Interviewer: A methionine between a proline and a glycine marks this site on CusF, a cation efflux protein from Variovorax. The target sequence is: MAEGKVESVEPDSITISHGPVPSLKWPSMTMGFSKPDANAFAEVKPGDTVRFEFKEGGPMGYELLTVQRVQPGAKQ

The starting antibody Fv is: VH: EVQLVESGPGLVQPSQSLSITCTVSGFDMGSGNLHWVRQSPGKGLEWLGVIGLDGTRYYNAAFISRLSITKDNSKSQVFFKMNSLQPNDTAVYYCDRFDNTHMSTDYWGQGTLVTVSA VL: DVLMTQSPLSLPVSLGDQASISCRSSQTRPGRNPRIYLEWYLQKPGQSPKLLIYKRYYFFYGVPDRFSGSGSGTDFTLKISRVEAEDLGVYYCFQSTRDSVTFGGGTKLEIK

Folding the sequences together gives this model.
């Protein structure tokens, strides 16, 4: 489970600027995460703060499992 | 700017091991994935494996028994080792980067030719 | 494993022609592998492959707007609206599965 700010939402991915993930020894970074399908997580918008879970997507990248809005992001 | 440079032995004898070093500059290896790919006239481009942000590795099933990928973030180096080389392993070996922010394979090294003598 | 089949193997053109290159995946259920890992590369003689298109339609920096990518499911197409001399070379498609990465066999774009 990680937390971060949504930077962009695309049909196939969501880019999140997240805080550290200590269990994986990850620092704060901005990463793209794939969606399971184009309609997944439709409520999520740029600027939102989210809690999310993810898994390795295989040889390339990471895939979102869950996303929950914590606070609606600023709209500007 | 992102750069990747492969350094390898050139010539390898049959049944010997191959070791190649990829030296990286222009990005933090603790935040990016490094892939190994080879190219030969008979087989074209073949993906060999990857080492990820946290050191997680995936290998092509056809090579998993003889392939090892490791890295040293402090030296900005990724290490490729393949055992039991045969003449059909002759190829140009590349390292390349998958950028986890933009989700693209954006930079390739120039490659290093490895010839396994017949 | 997934096979990526490109066609044609050779595509002779005149400068200014439209070119269309196809790539087909043997993967019958692509929904488990993210489409965003479909990429197109151009390799010129003596050079390493260079990224043209990633995530099926997104252009890498500096790629001219005469290039376009399309496709869905298992069938993908790269189009060049007006071929220029700098576009000549071998084009590769590539797709990631959860277990591996697979390249197409290449399509050589060359002058008639």
């Amino acid at each position: 489970m990680a937390e971060g700010k949504v930077e962009s939402v695309e049909p196939d991915s969501i880019t999140i600027s997240h805080g550290p993930v200590p269990s994986l020894k990850w620092p704060s970074m901005t990463m793209g995460f794939s969606k399971p399908d184009a309609n997944a997580f439709a409520e999520v918008k740029p600027g939102d703060t989210v809690r999310f879970e993810f898994k390795e997507g295989g040889p390339m990248g990471y895939e979102l499992l869950t996303v929950q809005r914590v606070q609606p992001g600023a709209k500007q | 700017e992102v750069q990747l440079v492969e350094s390898g032995p050139g010539l390898v004898q049959p049944s010997q091991s191959l070791s190649i070093t990829c030296t990286v500059s222009g990005f933090d290896m603790g935040s990016g994935n490094l892939h190994w790919v080879r190219q030969s006239p008979g087989k074209g481009l073949e993906w060999l494996g990857v080492i990820g942000l946290d050191g997680t590795r995936y290998y092509n099933a056809a090579f998993i028994s003889r392939l090892s990928i490791t890295k040293d973030n402090s030296k900005s180096q990724v290490f490729f080792k393949m055992n039991s080389l045969q003449p059909n392993d002759t190829a140009v070996y590349y390292c390349d980067r998958f950028d986890n922010t933009h989700m693209s394979t954006d930079y390739w090294g120039q490659g290093t030719l490895v010839t396994v003598s017949a | 494993d997934v096979l990526m089949t490109q066609s044609p193997l050779s595509l002779p053109v005149s400068l200014g022609d439209q070119a269309s290159i196809s790539c087909r995946s043997s993967q019958t259920r692509p929904g488990r592998n993210p489409r965003i890992y479909l990429e197109w590369y151009l390799q010129k003689p003596g050079q390493s492959p260079k990224l043209l298109i990633y995530k099926r339609y997104y252009f890498f920096y500096g790629v001219p707007d005469r290039f376009s990518g399309s496709g869905s499911g298992t069938d993908f197409t790269l189009k060049i609206s007006r071929v220029e001399a700098e576009d000549l070379g071998v084009y590769y498609c590539f797709q990631s599965t959860r277990d591996s990465v697979t390249f197409g066999g290449g399509t050589k774009l060359e002058i008639k």

Designer: All structures and outcomes here are computed, never measured. H: and L: mark the binder's heavy and light chains, each numbered sequentially. Unprefixed residues, like that methionine, Met60, are the target's.

Interviewer: Take H:Asn33→Ser, H:Leu53→Ala, L:Arg35→Gly and L:Thr97→Asn. H:Leu53 rests against Trp26, Met31 and Tyr62; the others graze the target. Enhancing or reducing?

Designer: Expected to be neither, so the start remains the running best. H:Ala53 loses its contacts, but a new salt bridge from L:Arg56 to Asp12 may compensate.

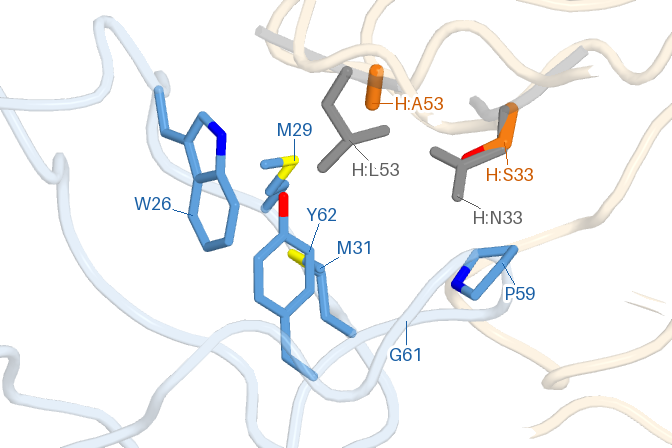
H:Leu53→Ala and H:Asn33→Ser near Trp26, Met31 and Tyr62, with old side chains gray, new ones orange and target residues blue. Dashes in these pictures mark polar contacts in a single prediction; the text goes by what most predictions agree on, which may be fewer bonds.

Interviewer: H:Phe98 and L:Tyr37 touch Met60, while L:Arg98 pairs with Glu63 near the target's Lys55. How would binding shift with H:Phe98→Gln, L:Tyr37→Glu and L:Arg98→Leu?

Designer: It would likely weaken sharply, with no reliable pose. Polar replacements for two aromatic rings may suit greasy Met60 poorly.

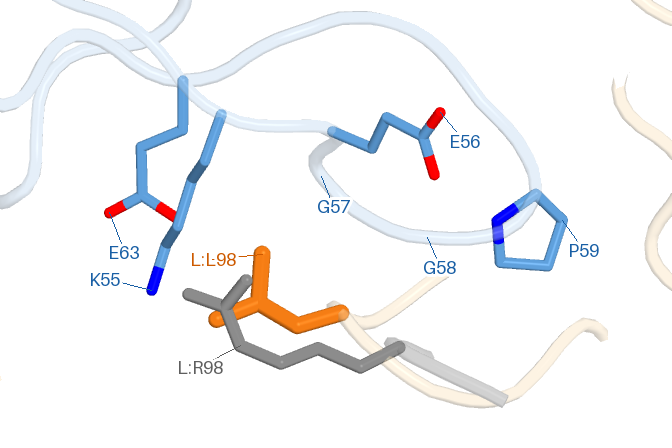
L:Arg98→Leu overlaid on the earlier pose, near target Lys55 and Glu63.

Interviewer: Should I prioritize H:Leu53→Trp, H:Tyr58→Arg, H:Asn100→Ser and L:Lys55→Ile? Beyond the leucine's patch, the originals engage Glu56, Gly32 and Glu10, respectively.

Designer: No; predicted binding falls steeply, and the placement is uncertain. Tryptophan may crowd the patch, and isoleucine cannot form a salt bridge.

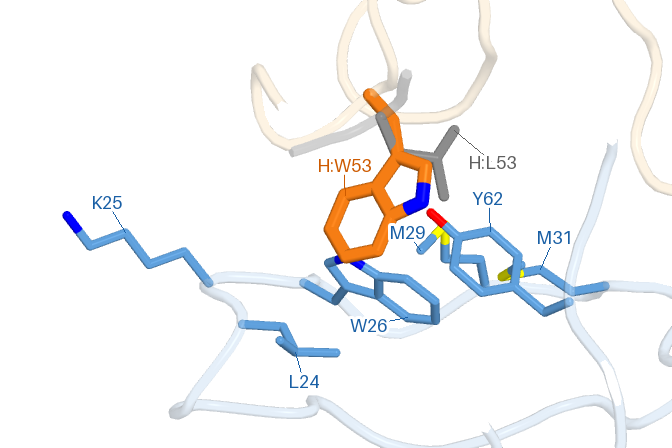
H:Leu53→Trp overlaid on the earlier pose, near Trp26, Met31 and Tyr62.

Interviewer: Your estimate for H:Tyr58→Leu, L:Tyr58→Gly, L:Ser96→Arg and L:Val101→Phe? The tyrosines touch Glu56 and Glu10, respectively, and the others Met60.

Designer: Binding weakens greatly, by this estimate. No dependable pose emerges; perhaps two enlarged side chains crowd Met60.

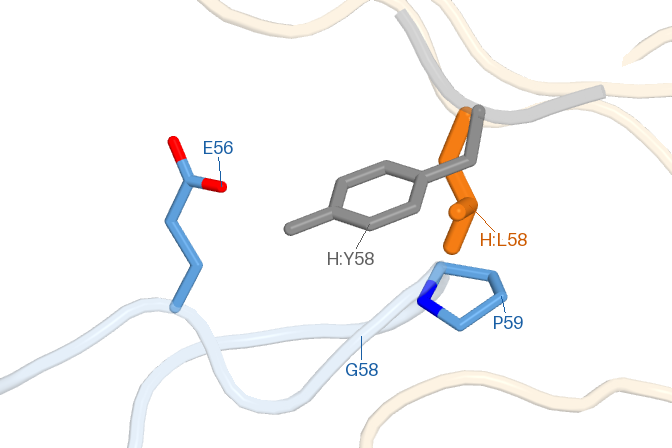
H:Tyr58→Leu overlaid on the earlier pose, near Glu56 and Pro59.

Interviewer: I might order H:Asp54→Glu, H:Thr56→Arg, H:Thr101→Ile and L:Arg35→Gln. H:Asp54 sits near Glu56, the threonines hydrogen-bond to Glu56 and Thr30's backbone, and L:Arg35 brushes Asp12. Better or worse?

Designer: Worse, by prediction. H:Glu54 bonds to Trp26 and H:Arg56 pairs with Glu56, but H:Ile101 loses the backbone bond and L:Tyr37 leaves Met60. Those losses apparently outweigh the gains.

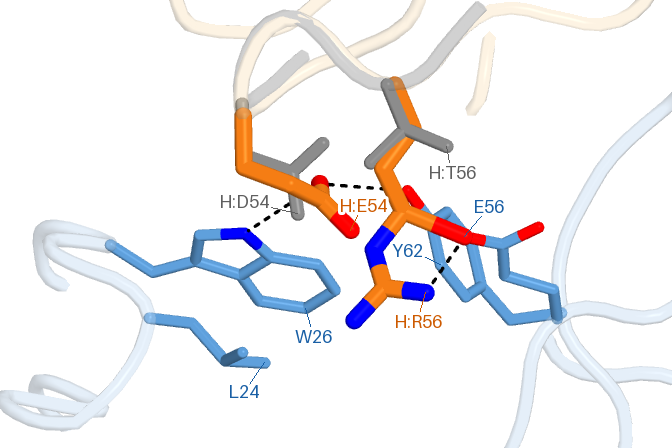
H:Asp54→Glu and H:Thr56→Arg near Trp26 and Glu56.

Interviewer: Next come H:Ser31→Trp, H:Phe98→Asn, L:Gly31→Trp and L:Ile36→Ser. The serine and glycine skim the target, H:Phe98 covers Met60, and L:Ile36 meets Asp12 and Ser34. Enhancing or reducing?

Designer: Expected to be strongly reducing, without a trustworthy pose. Losing the ring over Met60 is one possible cause.

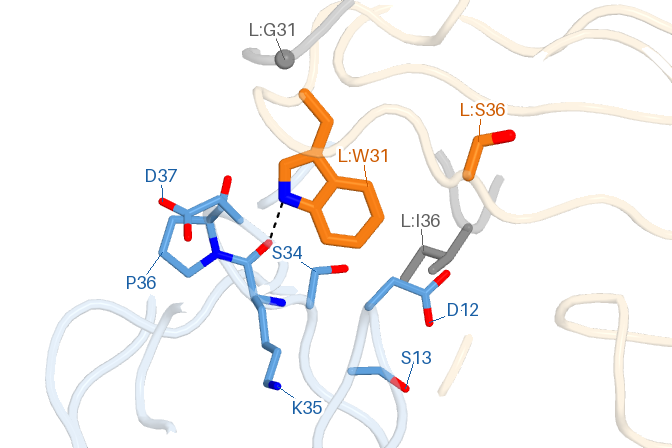
L:Gly31→Trp and L:Ile36→Ser near Asp12, Ser34 and Pro36.

Interviewer: How would binding shift with H:Leu34→Val, H:Thr56→Val, L:Arg32→Asn and L:Arg98→Pro? Only H:Thr56 and L:Arg98 make steady contact, with Glu56 and Glu63.

Designer: It would probably strengthen, making this the running best. H:Val56 still touches Glu56, L:Pro98 gives up the salt bridge, and L:Pro34 settles against Asp12 and Asp37. Relieving repulsion from target Lys55 may help, though the earlier leucine variant also removed that charge. Proline might additionally shape the loop.

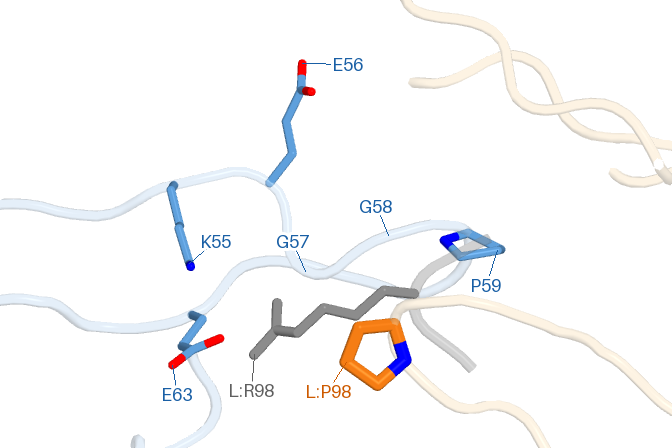
L:Arg98→Pro near target Lys55, Pro59 and Glu63.

Interviewer: Should I prioritize H:Leu53→Phe, L:Pro34→Ala, L:Phe94→Asp and L:Ser96→Gly? The first two originals hold the Trp26 patch and the Asp37 loop; the others touch Met60.

Designer: No; predicted binding plunges, leaving no credible pose. Aspartate beside hydrophobic Met60 is a plausible liability.

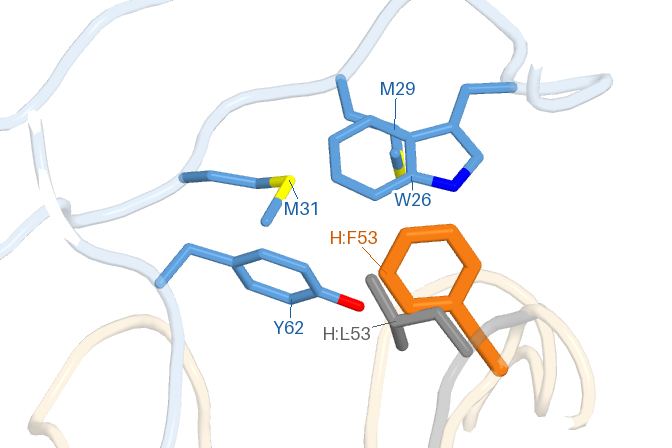
H:Leu53→Phe overlaid on the earlier pose, near Trp26, Met31 and Tyr62.

Interviewer: Your estimate for H:Gly30→Lys, H:Thr101→Ser and L:Pro34→Asp? The originals graze Met29, bond to Thr30, and touch Asp12, Lys35 and Asp37, respectively.

Designer: A large weakening, by this estimate. H:Ser101 loses the hydrogen bond, and L:Asp34 disengages, perhaps repelled by the target's aspartates. L:Tyr37 also leaves Met60.

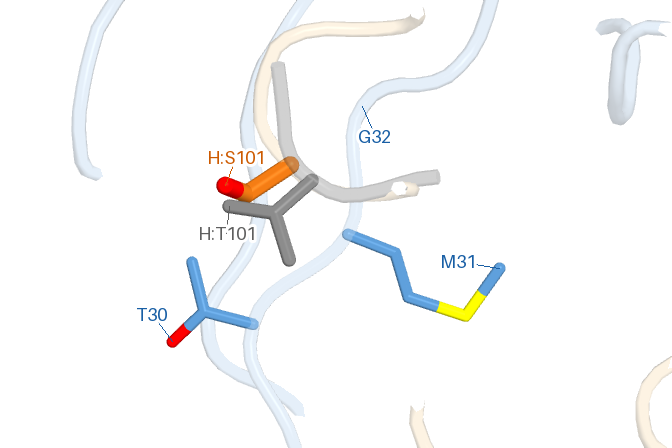
H:Thr101→Ser near Thr30 and Gly32.

Interviewer: Would ordering L:Asn32→Glu, L:Tyr37→Phe, L:Lys55→Leu and L:Ser96→Ile get me a better or worse binder? L:Asn32 is free, L:Lys55 bridges Glu10 and Asp12, and the others touch Met60.

Designer: Much worse, as modelled, with no settled pose. Removing a positive charge and adding a negative one probably suits this acidic edge badly.

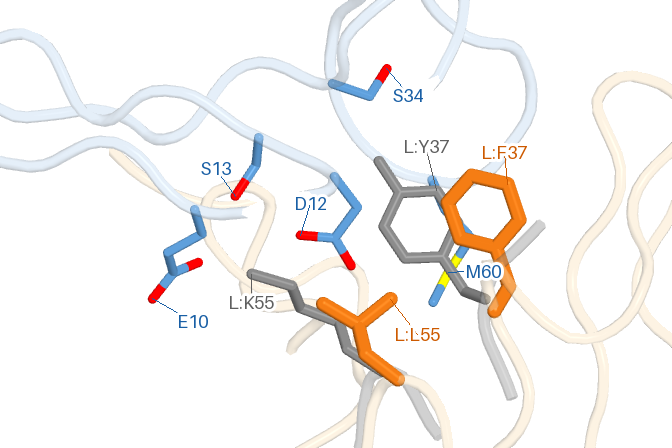
L:Tyr37→Phe and L:Lys55→Leu overlaid on the earlier pose, near Glu10, Asp12 and Met60.

Interviewer: Are H:Gly30→Leu, H:Leu53→Ile and L:Asn32→Tyr enhancing or reducing? Of the originals, only H:Leu53 makes firm contact, around Trp26.

Designer: Expected to be neither, so they are dropped. H:Ile53, similar in size and greasiness, keeps the same partners. H:Leu30 reaches Pro27, while H:Asn100 loses Met31, possibly an even trade.

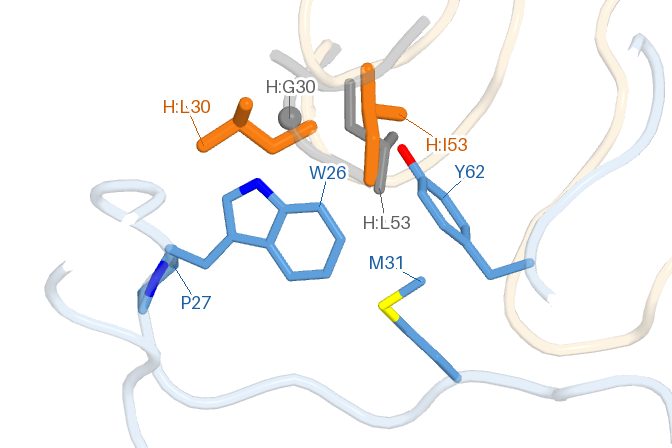
H:Leu53→Ile and H:Gly30→Leu near Trp26, Pro27 and Met31.

Interviewer: How would binding shift with H:Asn33→Met, H:Gly52→Asp, H:Asp54→Asn and L:Val101→Ala? Currently H:Asn33 skims Gly61, H:Gly52 is free, H:Asp54 neighbors Glu56, and L:Val101 touches Pro59.

Designer: It would probably strengthen, and all four carry forward. H:Met33 lies against Gly61, H:Asp52 hydrogen-bonds to Tyr62, and H:Asn54 to Trp26. These gains seem to outweigh looser contact with Pro59 and an acid still sitting near Glu56.

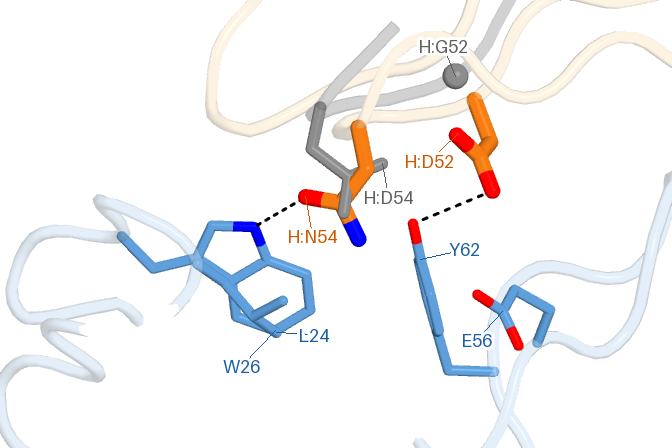
H:Asp54→Asn and H:Gly52→Asp near Trp26, Glu56 and Tyr62.

Interviewer: Should I prioritize H:Gly30→Tyr, H:Asn54→Tyr, L:Tyr37→Met and L:Lys55→Thr? The glycine grazes Met29; the others bond to Trp26, Ser34 and Glu10, respectively.

Designer: No; predicted binding drops heavily, and the pose is unresolved. Disturbing three polar anchors together may be too much.

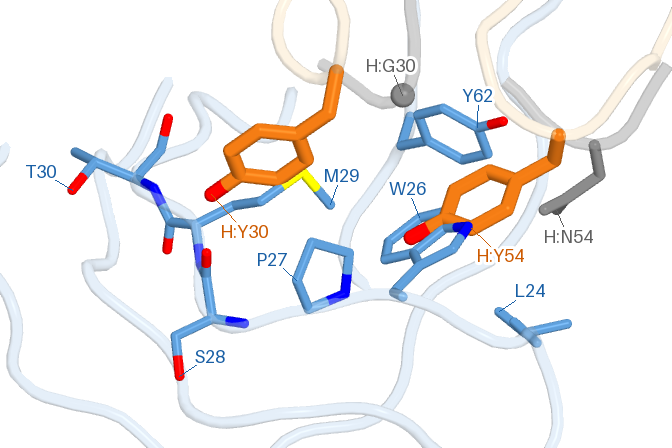
H:Asn54→Tyr and H:Gly30→Tyr overlaid on the earlier pose, near Trp26 and Pro27.

Interviewer: Your estimate for H:Gly30→Ile, H:Thr101→Arg and L:Ser96→Lys? The threonine bonds to Thr30; the others lightly touch Met29 and the Pro59 region.

Designer: Binding strengthens, by this estimate, giving a new running best. H:Ile30 meets Pro27, and L:Lys96 meets Pro59. H:Arg101 trades the Thr30 bond for a salt bridge to Glu7 and a backbone bond with Gly32. The earlier isoleucine and serine offered no such compensation, though credit here is shared.

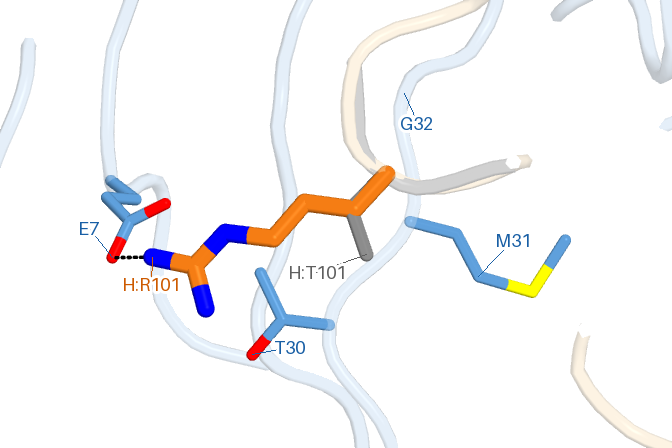
H:Thr101→Arg near Glu7, Thr30 and Gly32.

Interviewer: I'm considering H:Arg57→Thr, L:Pro34→Arg and L:Arg35→Val. H:Arg57 is free, L:Pro34 touches Lys35 and Asp37, and L:Arg35 pairs with Glu63. Better or worse?

Designer: About the same, by prediction, so the running best stands. L:Val35 loses the salt bridge but takes over the proline's partners and reaches Met60, apparently compensating.

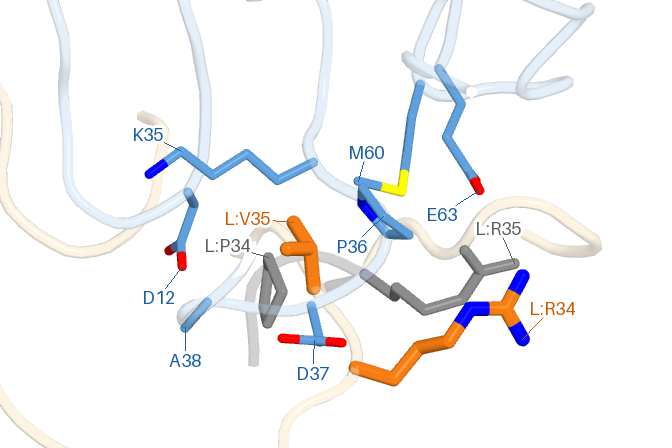
L:Arg35→Val and L:Pro34→Arg near Lys35, Asp37 and Glu63.

Interviewer: Now H:His35→Arg, H:Met103→Phe, L:Pro34→His and L:Asp99→Val. H:His35 touches Pro59, which L:Asp99 grazes; H:Met103 lies along Gly32 to Ser34, and L:Pro34 by Asp37. Enhancing or reducing?

Designer: Expected to be strongly reducing. H:Phe103 keeps its strand contacts and L:His34 bonds to Pro36, but H:Arg35 and H:Val50 lose Pro59, and the Glu7 bridge breaks. Arginine may fit poorly beside Pro59.

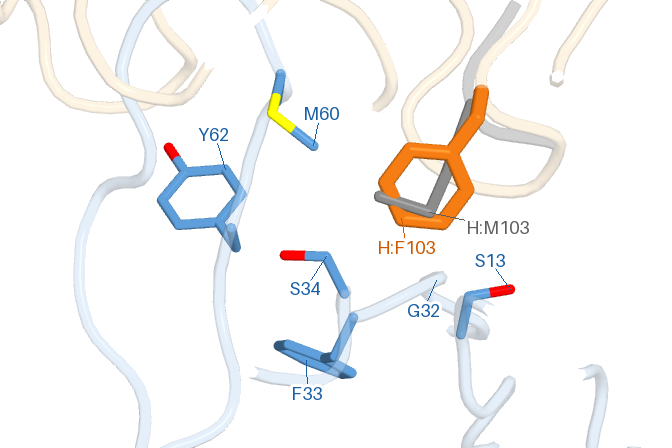
H:Met103→Phe near Ser13, Gly32, Phe33 and Ser34.

Interviewer: How would binding shift with H:Phe98→Asn, H:Asn100→Phe, H:Met103→Tyr and L:Asn32→Trp? The originals contact Met60, Gly32, Phe33 and Asp37, respectively.

Designer: It would likely weaken greatly. H:Phe100 gains Met31 and Tyr62, but H:Asn98 and H:Tyr103 lose their grip, and the Glu7 bridge goes. One new patch seemingly cannot replace these anchors.

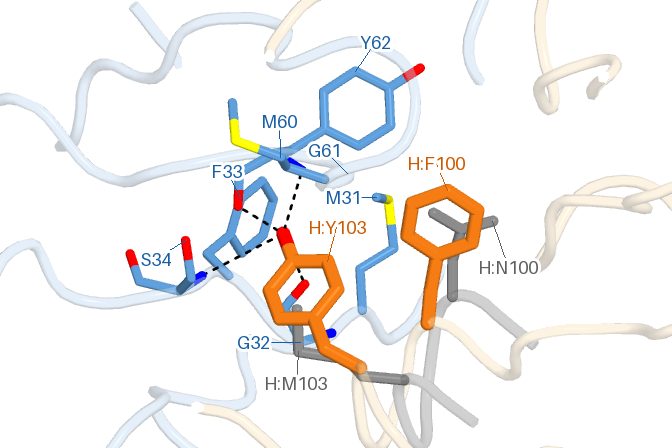
H:Met103→Tyr and H:Asn100→Phe near Met31, Phe33 and Tyr62.

Interviewer: Which design comes out best?

Designer: The variant that added H:Ile30, H:Arg101 and L:Lys96 to both earlier sets of retained swaps. It is predicted to bind far better than the start, with a confident interface. Its sequence is: VH: EVQLVESGPGLVQPSQSLSITCTVSGFDMISGMVHWVRQSPGKGLEWLGVIDLNGVRYYNAAFISRLSITKDNSKSQVFFKMNSLQPNDTAVYYCDRFDNRHMSTDYWGQGTLVTVSA VL: DVLMTQSPLSLPVSLGDQASISCRSSQTRPGNNPRIYLEWYLQKPGQSPKLLIYKRYYFFYGVPDRFSGSGSGTDFTLKISRVEAEDLGVYYCFQKTPDSATFGGGTKLEIK

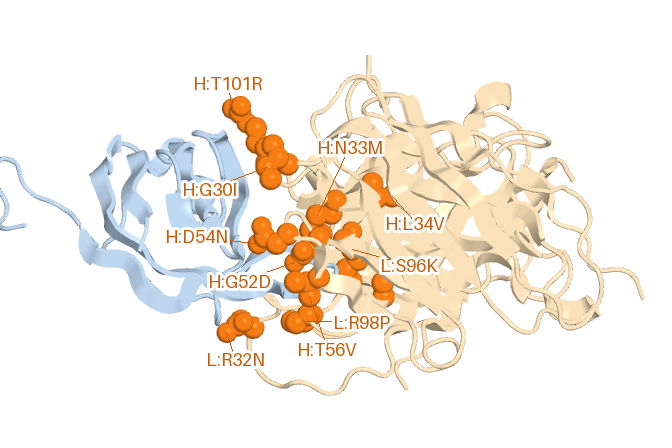
The final complex, target pale blue and binder pale orange, with changed side chains as orange spheres.

Interviewer: What does this target want?

Designer: The predictions favor aromatic cover for Met60 from H:Phe98 and L:Tyr37, with H:His35, H:Trp47 and H:Val50 around Pro59. They favor hydrogen-bonding side chains at H:52 and H:54 for Tyr62 and Trp26, leucine or isoleucine between them, and H:Met103 along the Gly32 strand. Positive charges at H:101 and L:55 suit Glu7, Glu10 and Asp12.

They disfavor polar replacements for the rings around Met60, aromatic bulk at H:53, new acids near Asp12 and Asp37, and losing L:Lys55. Because swaps always come in groups, each preference remains an inference.